The starting design, a 79-residue minibinder, lay with its first strand paired against a strand of the target, a halobacterial output domain-containing protein from Methanocella sp. CWC-04.

Target sequence: MNMSDEYPESLQEAIEMAKNKLSKMLGAPQNTLAVISSEEITWPDTSLGMPEPGKSYAQMLVEGYRIVLSFGDKKYEFHIGNGMVKMD

Starting binder: RIKLFSFRRGDKELDLLYFYDENGKLEKVYLELFEDGKADNYVEVDALAAEVFAPENIKNADADRDKLIDLAEKALAAQ

Here is the predicted structure of the unmutated complex.
Amino acid sequence: MNMSDEYPESLQEAIEMAKNKLSKMLGAPQNTLAVISSEEITWPDTSLGMPEPGKSYAQMLVEGYRIVLSFGDKKYEFHIGNGMVKMD
Amino acid sequence: RIKLFSFRRGDKELDLLYFYDENGKLEKVYLELFEDGKADNYVEVDALAAEVFAPENIKNADADRDKLIDLAEKALAAQ
Repeated sequence: MNMSDEYPESLQEAIEMAKNKLSKMLGAPQNTLAVISSEEITWPDTSLGMPEPGKSYAQMLVEGYRIVLSFGDKKYEFHIGNGMVKMD
Repeated sequence: RIKLFSFRRGDKELDLLYFYDENGKLEKVYLELFEDGKADNYVEVDALAAEVFAPENIKNADADRDKLIDLAEKALAAQ
């Protein structure tokens, strides 16, 4: 796996990346996580739909992914693109 | 409340994990720096280092990846 290229290169790779991040964050096995939704998306800027107050972002289209996972009764939404992953 | 911000730069990947209290104040920051895909443990940074990584103190994280990695390396080396 090449970490310096356009990883993830597919929706399935994006799902696997989100699961890996969430599993490590929670200390939970990946098989305890469920995929609620997954999609390819074009973000309107480099904030990936999660802008921070007082920050500016490049006005360029970013091809990426939106992945929603669940653990128990909680949902976790991941926005992916431009070599970045954001969850809030 | 928990936020994650992760990004790649070269052969490195920095993961920042933010914990906020019920008033929205940043309580704790954990970081993990991957080199060559090898890293398994988040490291809690001390309170002074946590302020450096706070989202409001990073003016343009998308454009400043090299700076953030340098700060992470210094924080890890200082412990």

Binder Leu4, Ser6 and Arg8 made backbone hydrogen bonds to target Met87, Val85 and Gly83. Neighboring strands faced the target helix carrying Lys21, Lys24 and Met25, and a binder loop reached target Lys55. Every structure and outcome here was computed, not measured. Each variant was built on the best design so far, the reference, and all mutations were in the binder.

The first variant changed Ile58 to Phe and Ala61 to Val. Ile58 had hydrogen-bonded through its backbone to target Lys55; Ala61 had no steady contact. Predicted affinity was essentially unchanged. Phe58 kept the bond, which needs no particular side chain, and Val61 met target Met84.

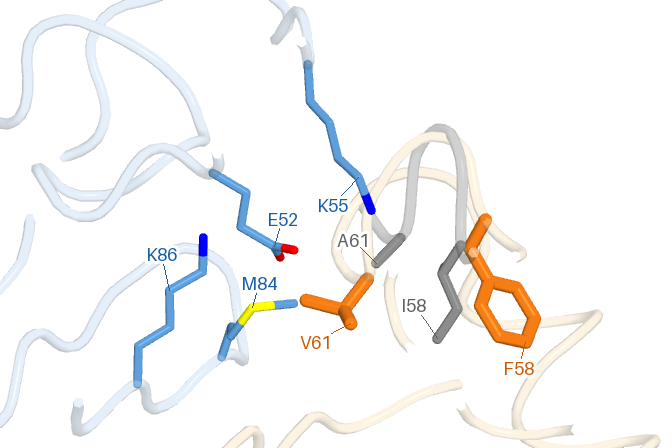
Ile58 to Phe and Ala61 to Val near target Lys55 and Met84, with old side chains gray, new ones orange and target residues blue. Throughout, dashed lines are the polar contacts of just the one model drawn; the text goes by what most predictions agree on, which may be fewer bonds.

Next came Gly10 to Met, Asn41 to Tyr and Ile58 to Asp. Gly10 had grazed target Met3 and Ser4, and Asn41 target Lys24. The variant ranked about level. The pose shifted, and Asp58 traded the Lys55 bond for contacts with target Ser56, Tyr57 and Ala58, apparently an even exchange.

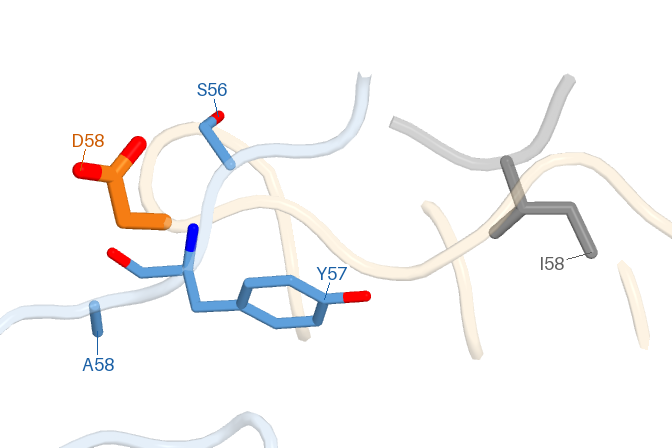
Ile58 to Asp beside target Ser56, Tyr57 and Ala58, with the old binder laid onto the new pose.

Ala61 to Val was then tried alone, replacing a residue with no firm partner. It was predicted to be harmless but no help. This time the valine found no lasting contact.

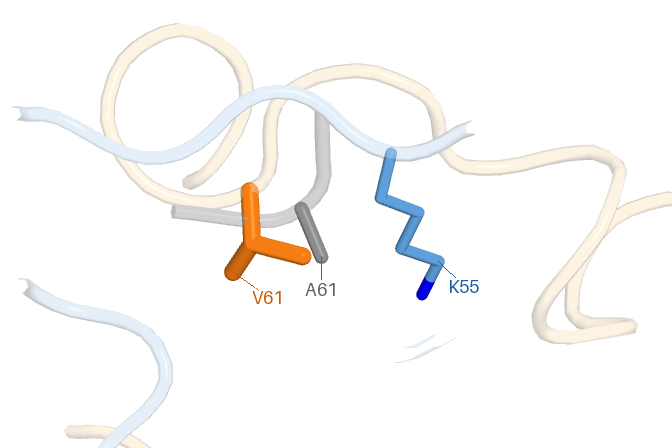
Ala61 to Val, with target Lys55.

Gly10 to Glu, at the edge of target Met3 and Ser4, was paired with Asp62 to Leu, where there had been no stable contact. Predicted affinity fell, although Leu62 now rested against target Thr46. The contacts left the loss unexplained.

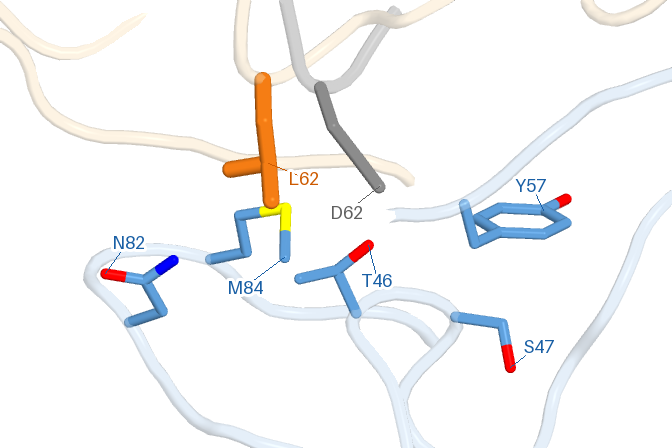
Asp62 to Leu near target Thr46 and Tyr57.

The first strand then took Ile2 to Lys, Leu4 to Met and Arg8 to Ile. Ile2 had brushed target Met25, Met87 and Asp88, Leu4 had lain against target Lys21 and Met87, and Arg8 against target Met3 and Tyr7. The ranking hardly moved. Strand pairing survived, Lys2 and Met4 reached Met25, and Met4 also met target Phe78, perhaps offsetting the lost Tyr7 contact.

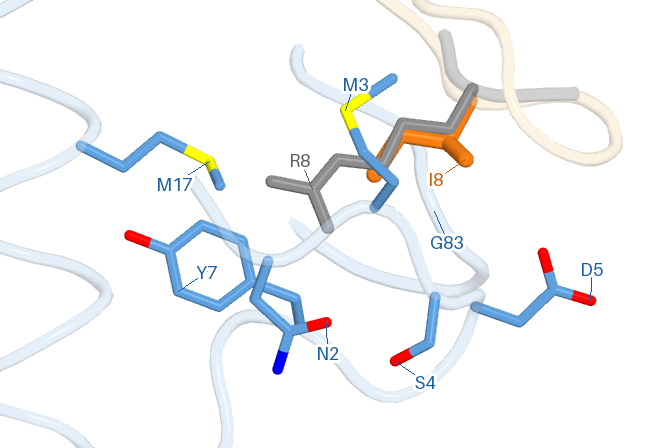
Arg8 to Ile among target Met3, Ser4, Tyr7 and Gly83.

Asp15 to Glu and Glu32 to Val altered the salt-bridge partners of target Lys21 and Lys24, respectively. The pair was computed to be strongly unfavorable. Glu15 kept its bridge but no longer packed against the lysine, Val32 lost Lys24, and the loop's bonds to target Lys55 disappeared. Either mutation could have been responsible.

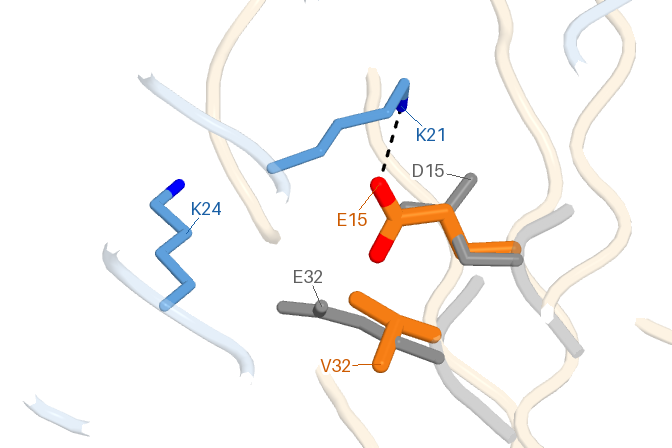
Asp15 to Glu and Glu32 to Val opposite target Lys21 and Lys24.

Another variant combined Ser6 to Leu, Arg8 to Leu and Asp40 to Trp. Ser6 had sat against target Lys21, Arg8 against target Met3 and Tyr7, and Asp40 just within reach of target Lys24. It ranked lower. Both leucines kept the strand pairing and added packing, but Trp40 found no partner and binder Phe5 lost target Met84. More hydrophobic bulk was evidently not enough.

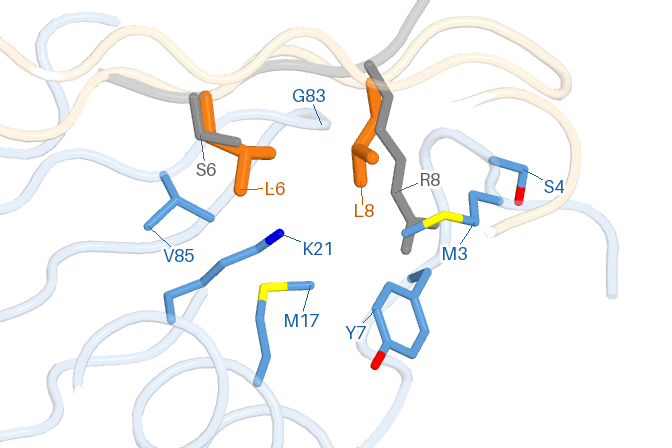
Ser6 to Leu and Arg8 to Leu near target Met3, Tyr7, Lys21 and Val85.

Arg1 to Gln changed a terminal residue that had no steady hold on the target. Predicted binding stayed much the same. Gln1 only skimmed target Asp88, suggesting a peripheral position.

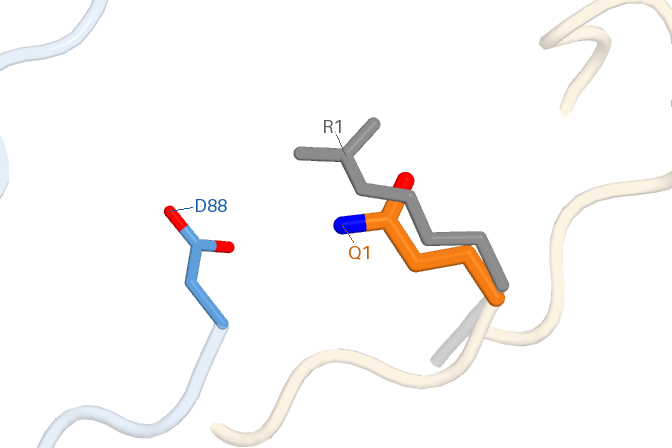
Arg1 to Gln beside target Asp88.

Arg1 to Met was then combined with Glu32 to Tyr and Arg65 to Ile. Glu32 had bridged to target Lys24, while Arg65 had bonded to the backbone of target Asn82 and leaned on target Met84. These mutations were predicted to weaken binding. None of the new side chains held a contact, so the lost interactions at 32 or 65 were plausible causes.

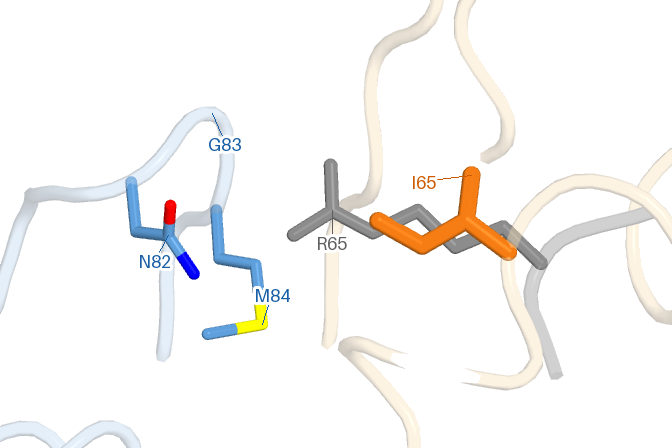
Arg65 to Ile near target Asn82, Gly83 and Met84.

Asp11 to Gly and Leu48 to Glu, both at positions without stable contacts, came with Ile58 to Phe at the backbone bond to target Lys55. Predicted affinity rose, and this variant became the reference. Gly11 just grazed target Met3, Glu48 made no steady contact, and Phe58 kept the bond. The contacts did not account for the gain or single out a mutation.

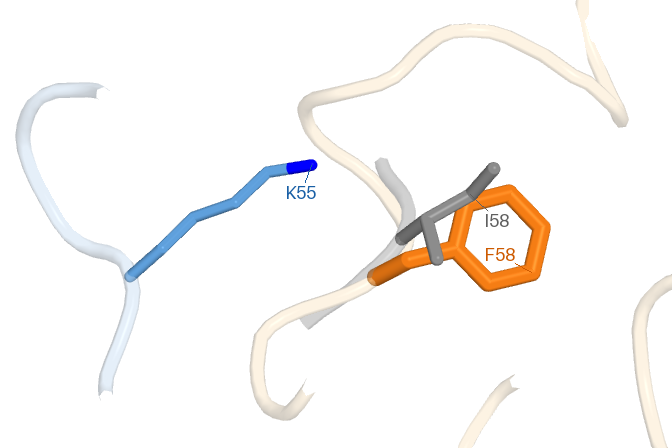
Ile58 to Phe beside target Lys55.

On that background, Asn41 went to Asp and Arg65 to Gln. Asn41 had no lasting partner, whereas Arg65 still engaged target Asn82 and Met84. The pair was computed to be favorable and was carried forward. Asp41 lay at the fringe of target Lys24, where a negative charge may have helped, and binder Glu13 and Phe34 closed onto target Met3. Gln65 only brushed Met84, so the arginine's contacts were dispensable here.

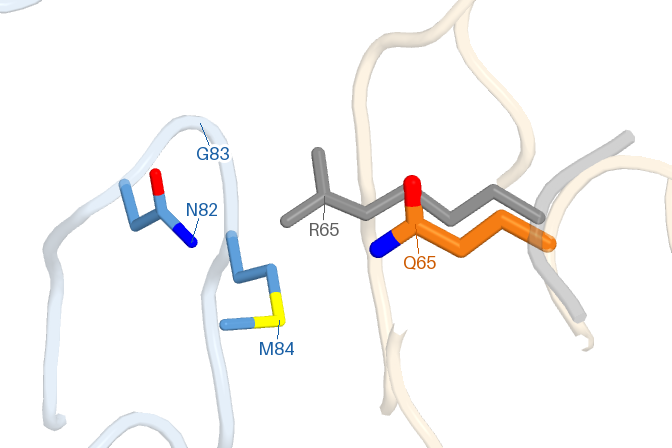
Arg65 to Gln near target Asn82, Gly83 and Met84.

Arg8 to Ile returned, now alone. In this reference, Arg8 lay against target Met3 and Tyr7 and also bonded to the backbone of target Asn2 and Ser4. The mutation was predicted to be harmful. Ile8 kept only the strand bond to target Gly83, and binder Glu13 and Phe34 lost Met3. Arginine's long, hydrogen-bonding side chain probably steadied the target's N-terminus; the earlier tolerance of isoleucine may have reflected its companion mutations or a reference lacking those bonds.

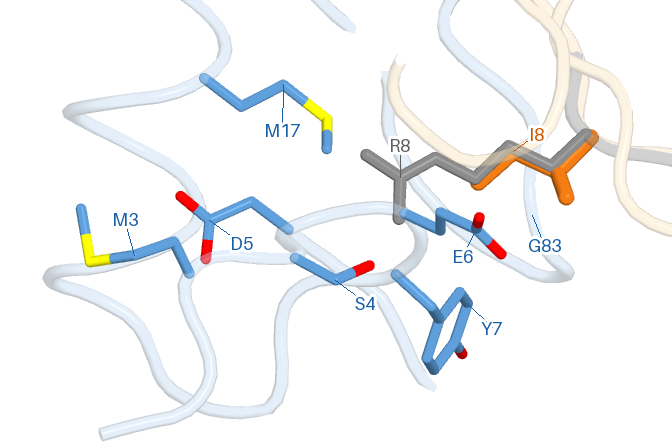
Arg8 to Ile near target Met3, Ser4, Tyr7 and Gly83.

Lys12 to Arg, on the margin of target Met3, accompanied Glu32 to Gln at the salt bridge with target Lys24. The variant ranked alongside the reference. Gln32 kept only a glancing contact, so the bridge was not essential, though a new one between binder Lys3 and target Glu52 may have compensated.

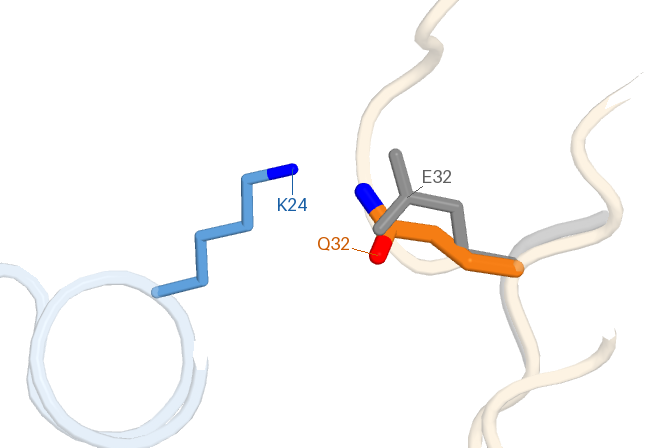
Glu32 to Gln opposite target Lys24.

Leu17 to Ala shortened a side chain resting on target Met25. Predicted affinity dropped. Alanine still touched Met25, but presumably buried less of its hydrophobic surface.

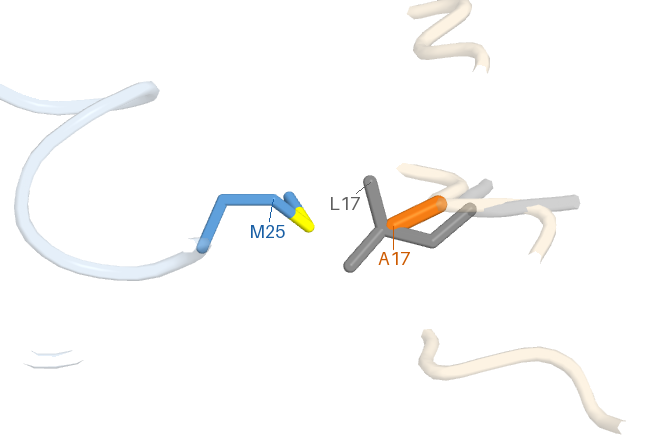
Leu17 to Ala beside target Met25.

Phe7 to Leu and Gln65 to Phe changed residues in light contact with target Met84, and in Phe7's case with target Gly83. The variant ranked lower. Leu7 kept those contacts, Phe65 made none, and binder Lys59 lost its backbone bond to target Ser56. Position 65 may have preferred a polar residue, though no variant isolated it.

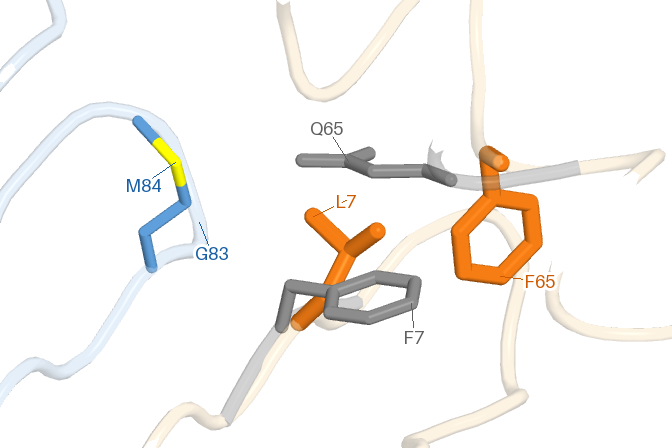
Phe7 to Leu and Gln65 to Phe near target Gly83 and Met84.

Leu4 to Val came with Phe58 to Leu. Leu4 had nestled among target Lys21, Phe78 and Met87, and Phe58 had bonded to target Lys55. The pair was predicted to weaken binding sharply. Val4 retained only Met87, Leu58 lost its bond, and binder Arg8 lost its bonds to the target's N-terminus. Valine was probably too short to span the gap between the target's strand and helix.

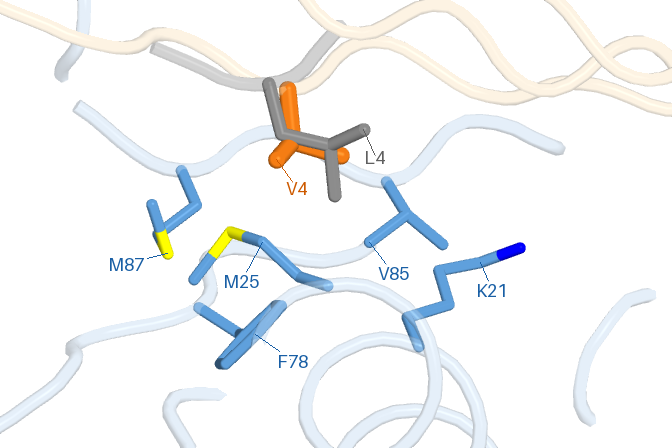
Leu4 to Val among target Lys21, Phe78 and Met87.

Leu4 to Ala, at that same site, was joined by Phe5 to Trp and Asn60 to Gly. Phe5 had covered target Met84 and Lys86, and Asn60 had skimmed target Ser56. Predicted affinity fell steeply. Trp5 kept both partners and Gly60 had none, while Ala4 held only its backbone bond. A short residue at position 4 was again the likeliest culprit, though not the only candidate.

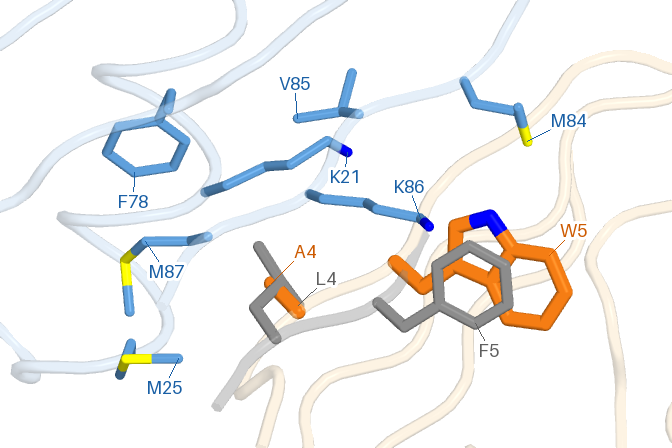
Leu4 to Ala and Phe5 to Trp near target Lys21, Phe78, Met84, Lys86 and Met87.

Val45 to Leu changed a loop residue with no steady target contact. It was predicted to strengthen binding and gave a new reference. Leu45 made no contact either, so the interface offered no explanation; better packing within the binder was one possibility.

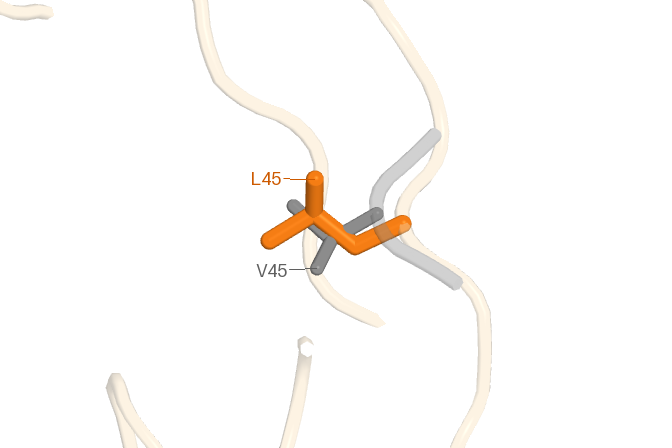
Val45 to Leu, with no target residue close enough to draw.

Gly11 to Asp, at the rim of target Met3, was paired with Leu17 to Met, over target Met25. Predicted affinity held steady. Asp11 made no stable contact, while Met17 kept Met25 and added target Lys24, consistent with this position accepting a sizeable hydrophobic side chain.

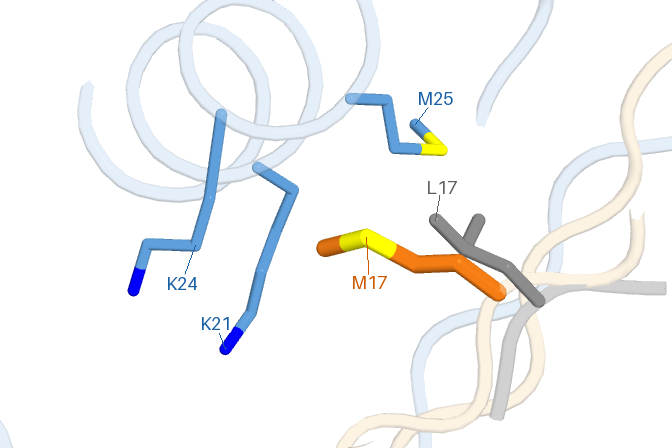
Leu17 to Met near target Lys21, Lys24 and Met25.

The best design overall was the one completed by Val45 to Leu, which also carried Asp11 to Gly, Asn41 to Asp, Leu48 to Glu, Ile58 to Phe and Arg65 to Gln. It ranked far above the start, with a confidently predicted interface.

Final binder: RIKLFSFRRGGKELDLLYFYDENGKLEKVYLELFEDGKADDYVELDAEAAEVFAPENFKNADADQDKLIDLAEKALAAQ

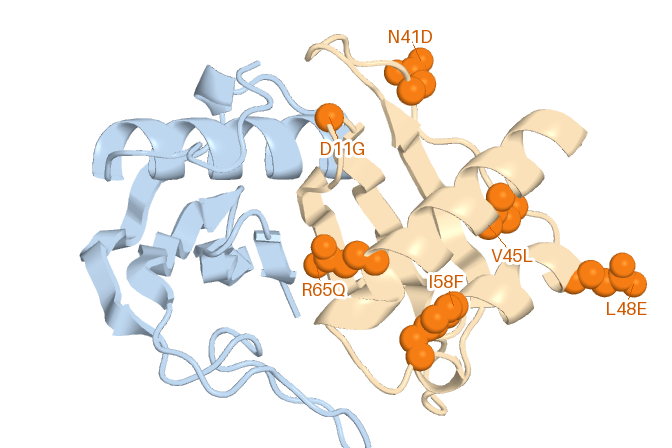
The final complex, with the target pale blue, the binder pale orange and side chains differing from the start as orange spheres.

Against this target, the predictions favored a binder strand paired with target Gly83, Val85 and Met87. They favored leucine, or perhaps methionine, at binder positions 4 and 17, facing target Lys21, Met25 and Met87, and arginine at 8 to hold the target's N-terminus. The best design also kept Phe5 over target Met84 and Lys86, Glu13 and Asp15 opposite target Lys21, and a loop bonded through its backbone to target Lys55 and Ser56. Polar residues appeared preferable at binder positions 32 and 65, although neither had to be charged. The changes to avoid were shortening the side chain at 4 or 17, replacing Arg8 with isoleucine on its own and, less certainly, putting hydrophobic residues at 32 or 65.